The target was the melibiose operon regulatory protein from Stieleria maiorica.

Target sequence: MTLNTLITRHRVAETQRLLVTSDEQILNIALESGFDSLSRFNRAFKDVTGTKPRSFRKSCRVPITAP

Starting minibinder sequence: SSLKELIKKVKKILERIIERNGASRKIQMIKDVVFDIINAIKNGKEEEAEELKEDFLDDVEDNNSEEFQELARILMAQ

Backbone model:
């Protein structure tokens, strides 16, 4: 695992926490998590989590009881 | 061409954003993704351009800034 991959996973983990714990704009969360590119942010988030940041936030705030 | 007009409009809005909010890493992130979208359009990569536009719109959706919303609308019209 490269240093860049480890840093990226840490940044995505911080993003996930901020998405769950705040209503802050996703753009601001990406910046606060240490990303300097929205394209890289969105790609990295999807690669690590399998979903988009907005979809992740929605799933954490709306109970899902059906497939 | 309409691509040159698009770039001119985008640069003008970005300059206005800097004037009102100051230069920042946030503005650089916006510039970078906007030009990624423009490059995808220029190269005929329609699916890539649409994905980038959707991501950008999601990323700035909760922003009440008129400039960011205007920027999103201009890009979505392409």
């Amino acid at each position: 695992m490269t240093l860049n991959t480890l840093i990226t996973r840490h940044r995505v983990a911080e993003t996930q926490r901020l998405l769950v714990t705040s209503d802050e704009q996703i753009l601001n969360i990406a910046l606060e998590s240490g990303f300097d590119s929205l394209s890289r942010f969105n790609r990295a988030f999807k690669d690590v989590t399998g979903t988009k940041p907005r979809s992740f936030r929605k799933s954490c705030r709306v109970p899902i009881t059906a497939p | 061409s309409s691509l040159k007009e698009l770039i001119k409009k985008v640069k003008k809005i970005l300059e206005r954003i800097i004037e009102r909010n100051g230069a920042s890493r946030k503005i650089q992130m916006i510039k970078d993704v906007v030009f990624d979208i423009i490059n995808a359009i220029k190269n005929g990569k329609e699916e890539e351009a649409e994905e980038l536009k959707e991501d950008f719109l999601d990323d700035v959706e909760d922003n009440n800034s008129e400039e960011f919303q205007e920027l999103a609308r201009i890009l979505m019209a392409q």

All structures and effects on binding here were computed, not measured, and may be mistaken.

## Round 1: positions 36 and 64

Changing the binder's aspartate 36 to glutamate and asparagine 64 to proline gave higher predicted affinity. Glu36, in helix 2, kept the hydrogen bond to target Ser39, while loop position 64 made no lasting target contact before or after. Longer reach or a stiffer loop may have helped, but the contacts did not explain the gain. Both substitutions were kept.

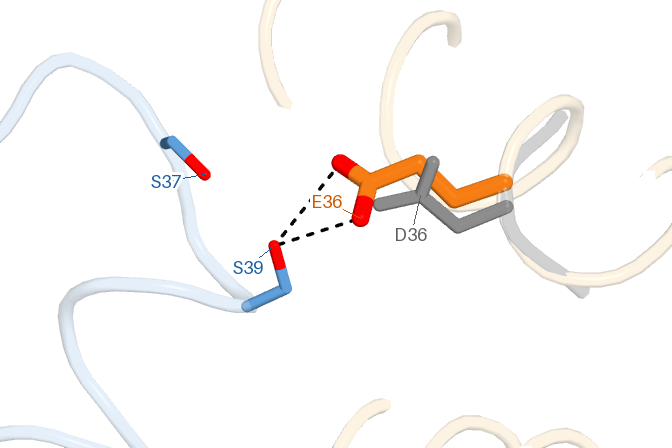
Aspartate 36 (gray) to glutamate (orange), with target Ser37 and Ser39 in blue. In every panel, a dashed line is a polar contact in that particular model; the description keeps to bonds found in a majority of the models.

## Round 2: positions 26 and 59

With lysine 26 changed to tyrosine and aspartate 59 to tryptophan, the binder was predicted to bind much more weakly. Tyr26 added contacts with target Gln25 and Asn28. Trp59 lay against target Leu27 and Leu38, but lacked aspartate's hydrogen bonds to Asn42 and the Leu27 backbone. Its ring may have been too bulky, though either substitution could have been responsible. Neither was kept.

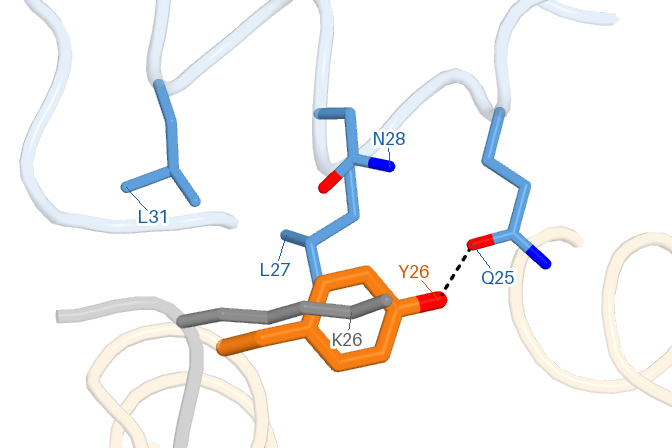
Lysine 26 to tyrosine, beside target Gln25, Leu27, Asn28 and Leu31.

## Round 3: positions 25 and 36

Arginine 25 to lysine, paired with glutamate 36 to valine, was strongly disfavored by the calculation and dropped. Arg25 had rested against target Leu31, and Glu36 had hydrogen-bonded to target Ser39, which valine's side chain cannot do. The variant could not be placed reliably on the target, so the cause remained uncertain.

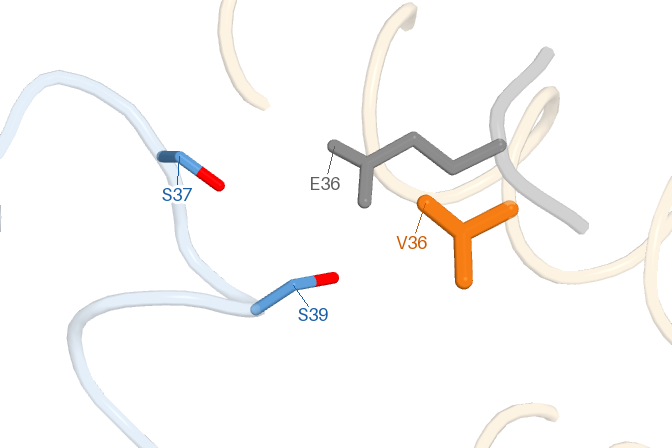
Glutamate 36 to valine, near target Ser37 and Ser39.

## Round 4: positions 33 and 68

The design with valine 33 changed to tyrosine and phenylalanine 68 to leucine was predicted to bind more tightly and became the best design so far. Tyr33 kept valine's contact with target Leu38 and extended to Ser39, while Leu68, in helix 4, grazed target Leu27. Broader packing may have outweighed the loss of binder Asp59's backbone hydrogen bond to Leu27, but neither substitution was tested alone.

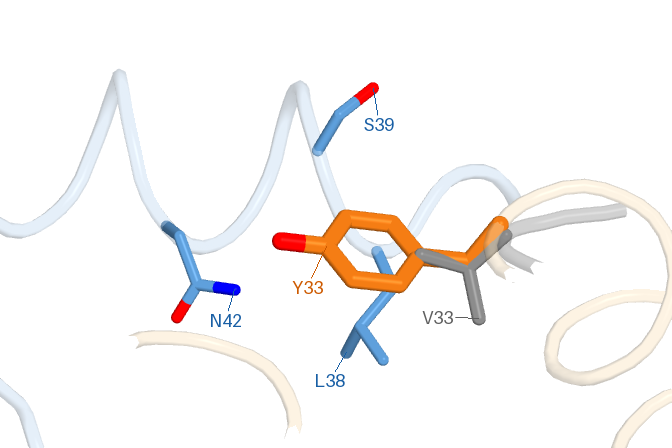
Valine 33 to tyrosine, with target Leu38, Ser39 and Asn42.

## Round 5: position 59

Aspartate 59 to tyrosine gave much lower predicted affinity and was discarded. Tyr59 still hydrogen-bonded to target Asn42 and added packing against Leu27 and Leu38. However, binder Val60 lost its packing against target Leu27, as did binder Glu61 against target Arg54. The large ring plausibly displaced its neighbors, consistent with the tryptophan result.

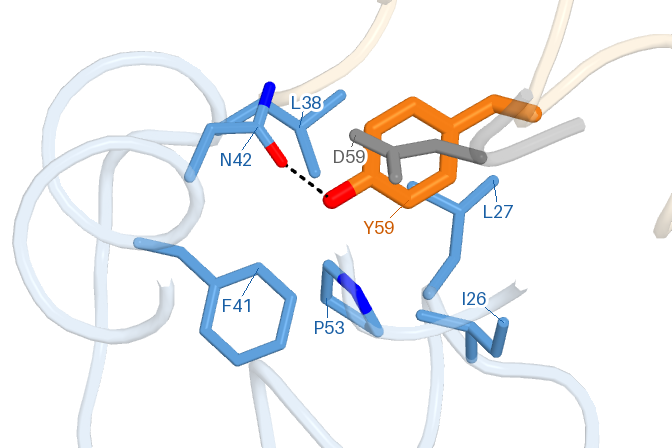
Aspartate 59 to tyrosine, among target Ile26, Leu27, Leu38, Phe41 and Asn42.

## Round 6: position 63

Asparagine 63 to histidine was disfavored by the calculation, so asparagine stayed. Both versions of this loop residue touched and hydrogen-bonded to target Gln25. The adjacent binder Asp62 lost its contact with Gln25, suggesting that the ring disturbed the loop's fit.

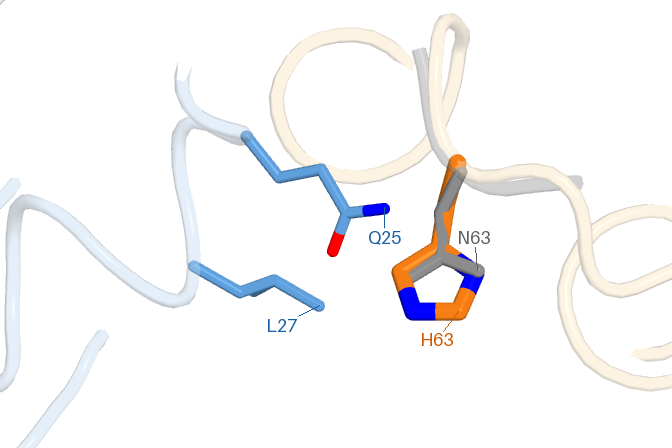
Asparagine 63 to histidine, beside target Gln25 and Leu27.

## Round 7: position 26

Lysine 26 to glutamate left predicted affinity about the same and was not adopted. Glu26 preserved the packing against target Leu27 and Leu31 without lysine's hydrogen bond to Asn28. Elsewhere, binder Asp62 traded contacts with target Gln25 and Ile26 for a salt bridge to Arg54. A positive charge at position 26 seemed dispensable in this design.

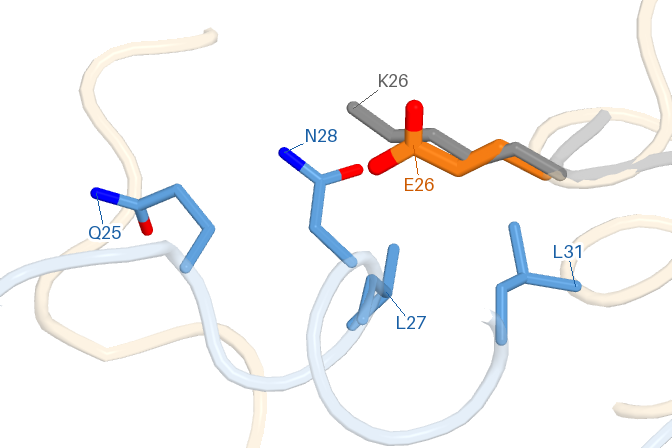
Lysine 26 to glutamate, with target Gln25, Leu27, Asn28 and Leu31.

## Round 8: positions 33 and 61

Changing tyrosine 33 to phenylalanine and glutamate 61 to tryptophan produced a binder predicted to bind more weakly. Phe33 covered target Leu38 and Ser39 as tyrosine had, whereas Trp61 only brushed target Arg54, glutamate's salt-bridge partner. The lost charge pair was a plausible cause, although nearby contacts also shifted. Both substitutions were dropped.

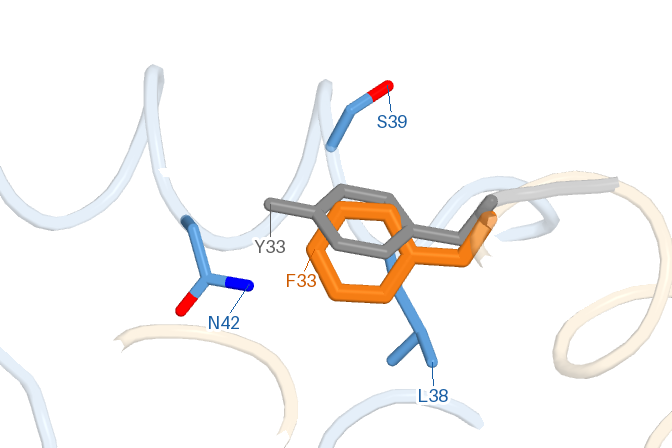
Tyrosine 33 to phenylalanine, near target Leu38, Ser39 and Asn42.

## Round 9: positions 54 and 61

For glutamate 54 to isoleucine with glutamate 61 to lysine, predicted affinity was lower. Binder position 54 had only marginal contact with target Lys52 either way. Lys61 put a positive charge beside target Arg54, replacing a salt bridge with likely repulsion. The pair was not kept.

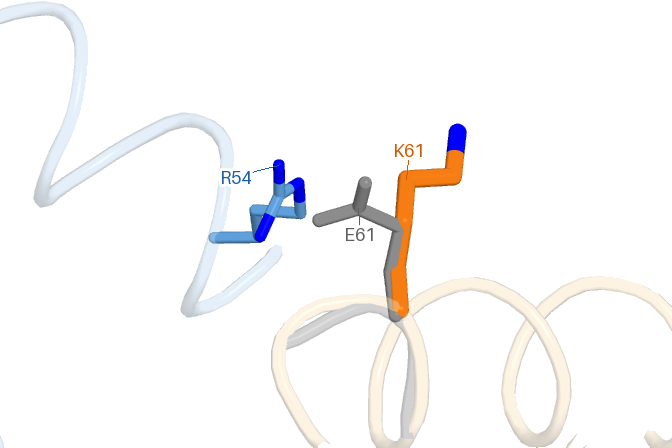
Glutamate 61 to lysine, beside target Arg54.

## Round 10: positions 33 and 58

Returning tyrosine 33 to valine while changing aspartate 58 to tyrosine was heavily disfavored by the calculation. Val33 no longer reached target Ser39. Tyr58 lay against target Arg54 as aspartate had, but binder Glu61 lost its packing there. Reduced coverage and the removal of an acid from a basic patch may both have mattered, and neither change was retained.

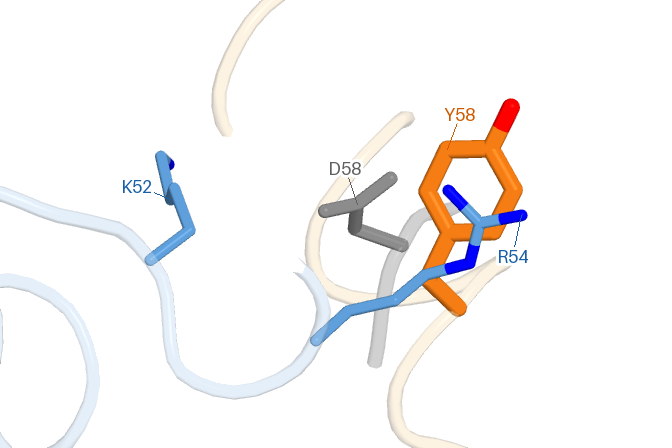
Aspartate 58 to tyrosine, with target Lys52 and Arg54.

## Round 11: positions 10 and 30

Valine 10 to alanine and isoleucine 30 to valine together made little difference to predicted affinity. Position 10, in helix 1, had no persistent target contact. Val30 only skimmed target Leu27, where isoleucine had packed, so the shorter side chain appeared tolerable. The best design so far was unchanged.

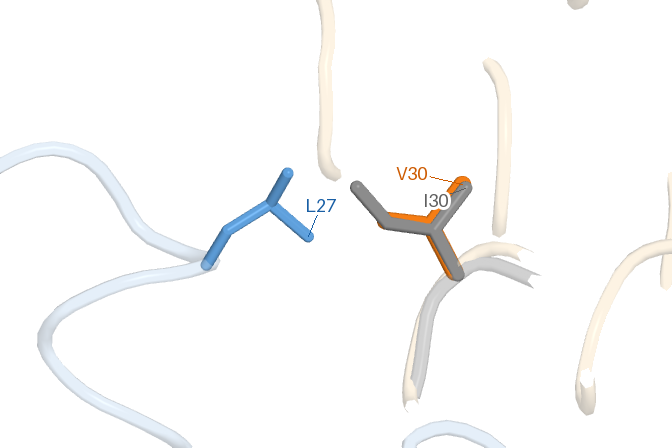
Isoleucine 30 to valine, next to target Leu27.

## Round 12: positions 33 and 59

With tyrosine 33 changed to histidine and aspartate 59 to leucine, the binder was predicted to bind about as tightly as the best design so far. His33 retained contact with target Leu38 and Ser39. Leu59 exchanged aspartate's contacts with target Ile26 and Asn42 for nonpolar packing against Leu27 and Leu38. The effects could have been small or opposed, and the pair was not adopted.

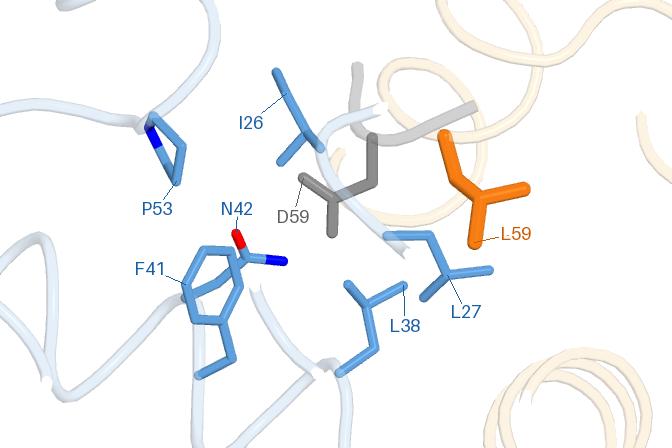
Aspartate 59 to leucine, among target Ile26, Leu27, Leu38 and Asn42.

## Round 13: position 59

Aspartate 59 to leucine alone gave higher predicted affinity and was carried forward. Leu59 gave up the hydrogen bond to target Asn42, but nestled against Leu27, Leu38 and Phe41 and restored the backbone hydrogen bond to Leu27. Binder Lys26 also gained a salt bridge with target Glu32. Leucine apparently suited this hydrophobic patch without the bulk of an aromatic ring. Since round 12 differed only at position 33, histidine there had evidently offset the gain.

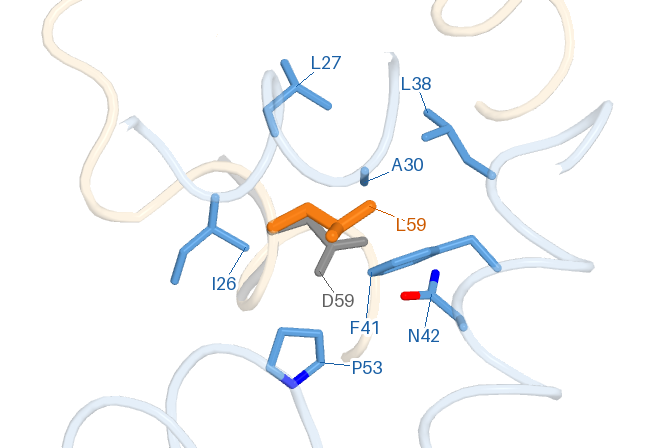
Aspartate 59 to leucine, with target Leu27, Ala30, Leu38, Phe41 and Asn42.

## Round 14: position 58

Aspartate 58 to threonine was disfavored by the calculation and set aside. Asp58 had touched target Lys52 and Arg54 and hydrogen-bonded to the Arg54 backbone, but Thr58 kept only the Arg54 packing. Binder Glu51 and Asp55 also lost their salt bridges to target Lys46, suggesting that Asp58 helped seat helix 3.

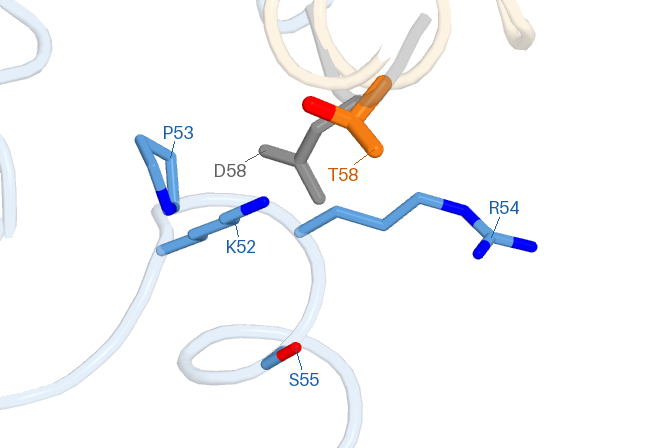
Aspartate 58 to threonine, near target Lys52, Pro53, Arg54 and Ser55.

## Round 15: positions 26 and 61

The variant combining lysine 26 to methionine with glutamate 61 to isoleucine was predicted to bind more weakly and was not kept. Met26 still touched target Leu31, and Ile61 target Arg54, but the salt bridges to Glu32 and Arg54 were gone. Binder Ile30 also lost its packing against target Leu27 and Leu31. Any of these losses could have contributed.

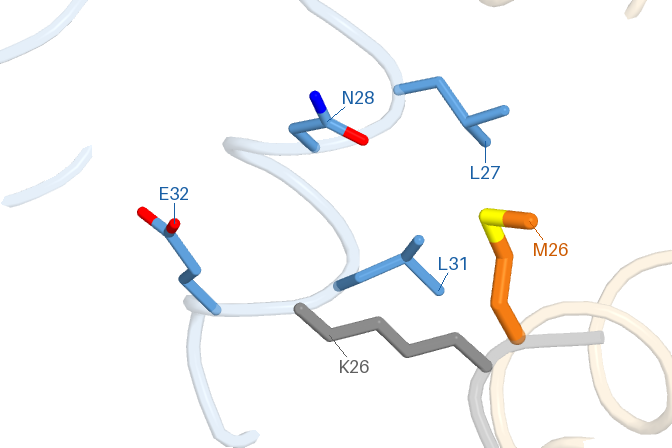
Lysine 26 to methionine, beside target Leu27, Asn28, Leu31 and Glu32.

## Round 16: positions 26 and 55

After lysine 26 was changed to alanine and aspartate 55 to leucine, predicted affinity was far lower. Ala26 touched target Leu27 instead of Leu31 and Glu32. Leu55 lay against target Asn42 and Lys52 but could not replace aspartate's salt bridges to Lys46 and Lys52, and binder Leu59 lost its backbone hydrogen bond. Lost charge pairing probably mattered, though each substitution's share was unknown. Both were discarded.

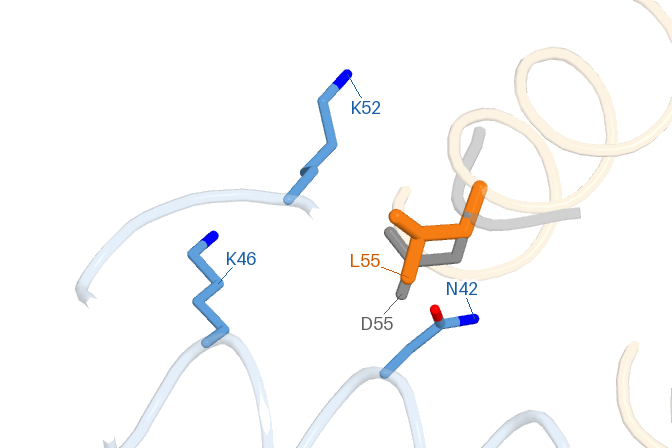
Aspartate 55 to leucine, with target Asn42, Lys46 and Lys52.

## Final design and what the predictions favored

The best design came from round 13 and was predicted to bind far more tightly than the start, in a confidently modelled complex. It carried valine 33 to tyrosine, aspartate 36 to glutamate, aspartate 59 to leucine, asparagine 64 to proline and phenylalanine 68 to leucine.

Final sequence: SSLKELIKKVKKILERIIERNGASRKIQMIKDYVFEIINAIKNGKEEEAEELKEDFLDLVEDNPSEELQELARILMAQ

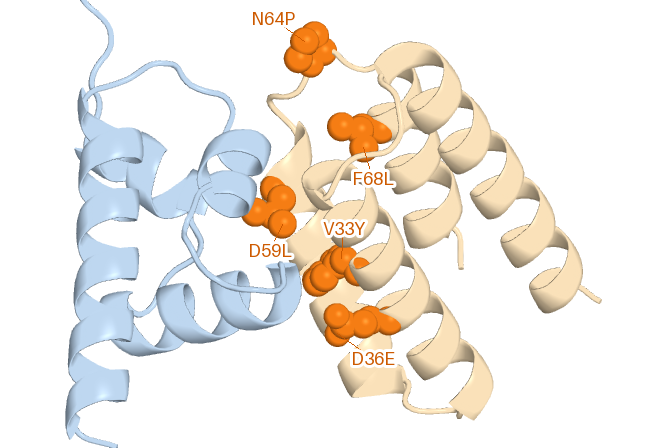
The final complex, with the target pale blue, the binder pale orange and side chains that differ from the start as orange spheres.

The predictions favored a hydrophobic center bordered by acids. At the center, binder position 59 did best with a medium-sized nonpolar side chain, leucine, against target Leu27, Leu38 and Phe41. On helix 2, Met29 and Ile30 covered target Leu31, tyrosine was preferred to histidine at position 33 over target Leu38 and Ser39, and Glu36 supplied a hydrogen bond to Ser39. Position 26 tolerated a charge reversal, though that was tested before its salt bridge formed.

The target's basic patch of Lys46, Lys52, Arg54 and Arg57 was met by binder acids at positions 51, 54, 55, 58, 61 and 62. Support was most direct for Asp58, while that for Asp55 and Glu61 came from paired substitutions. The calculations argued against replacing these three acids with neutral or positive residues, against histidine at loop position 63, and against large aromatic rings at position 59, even when they added packing.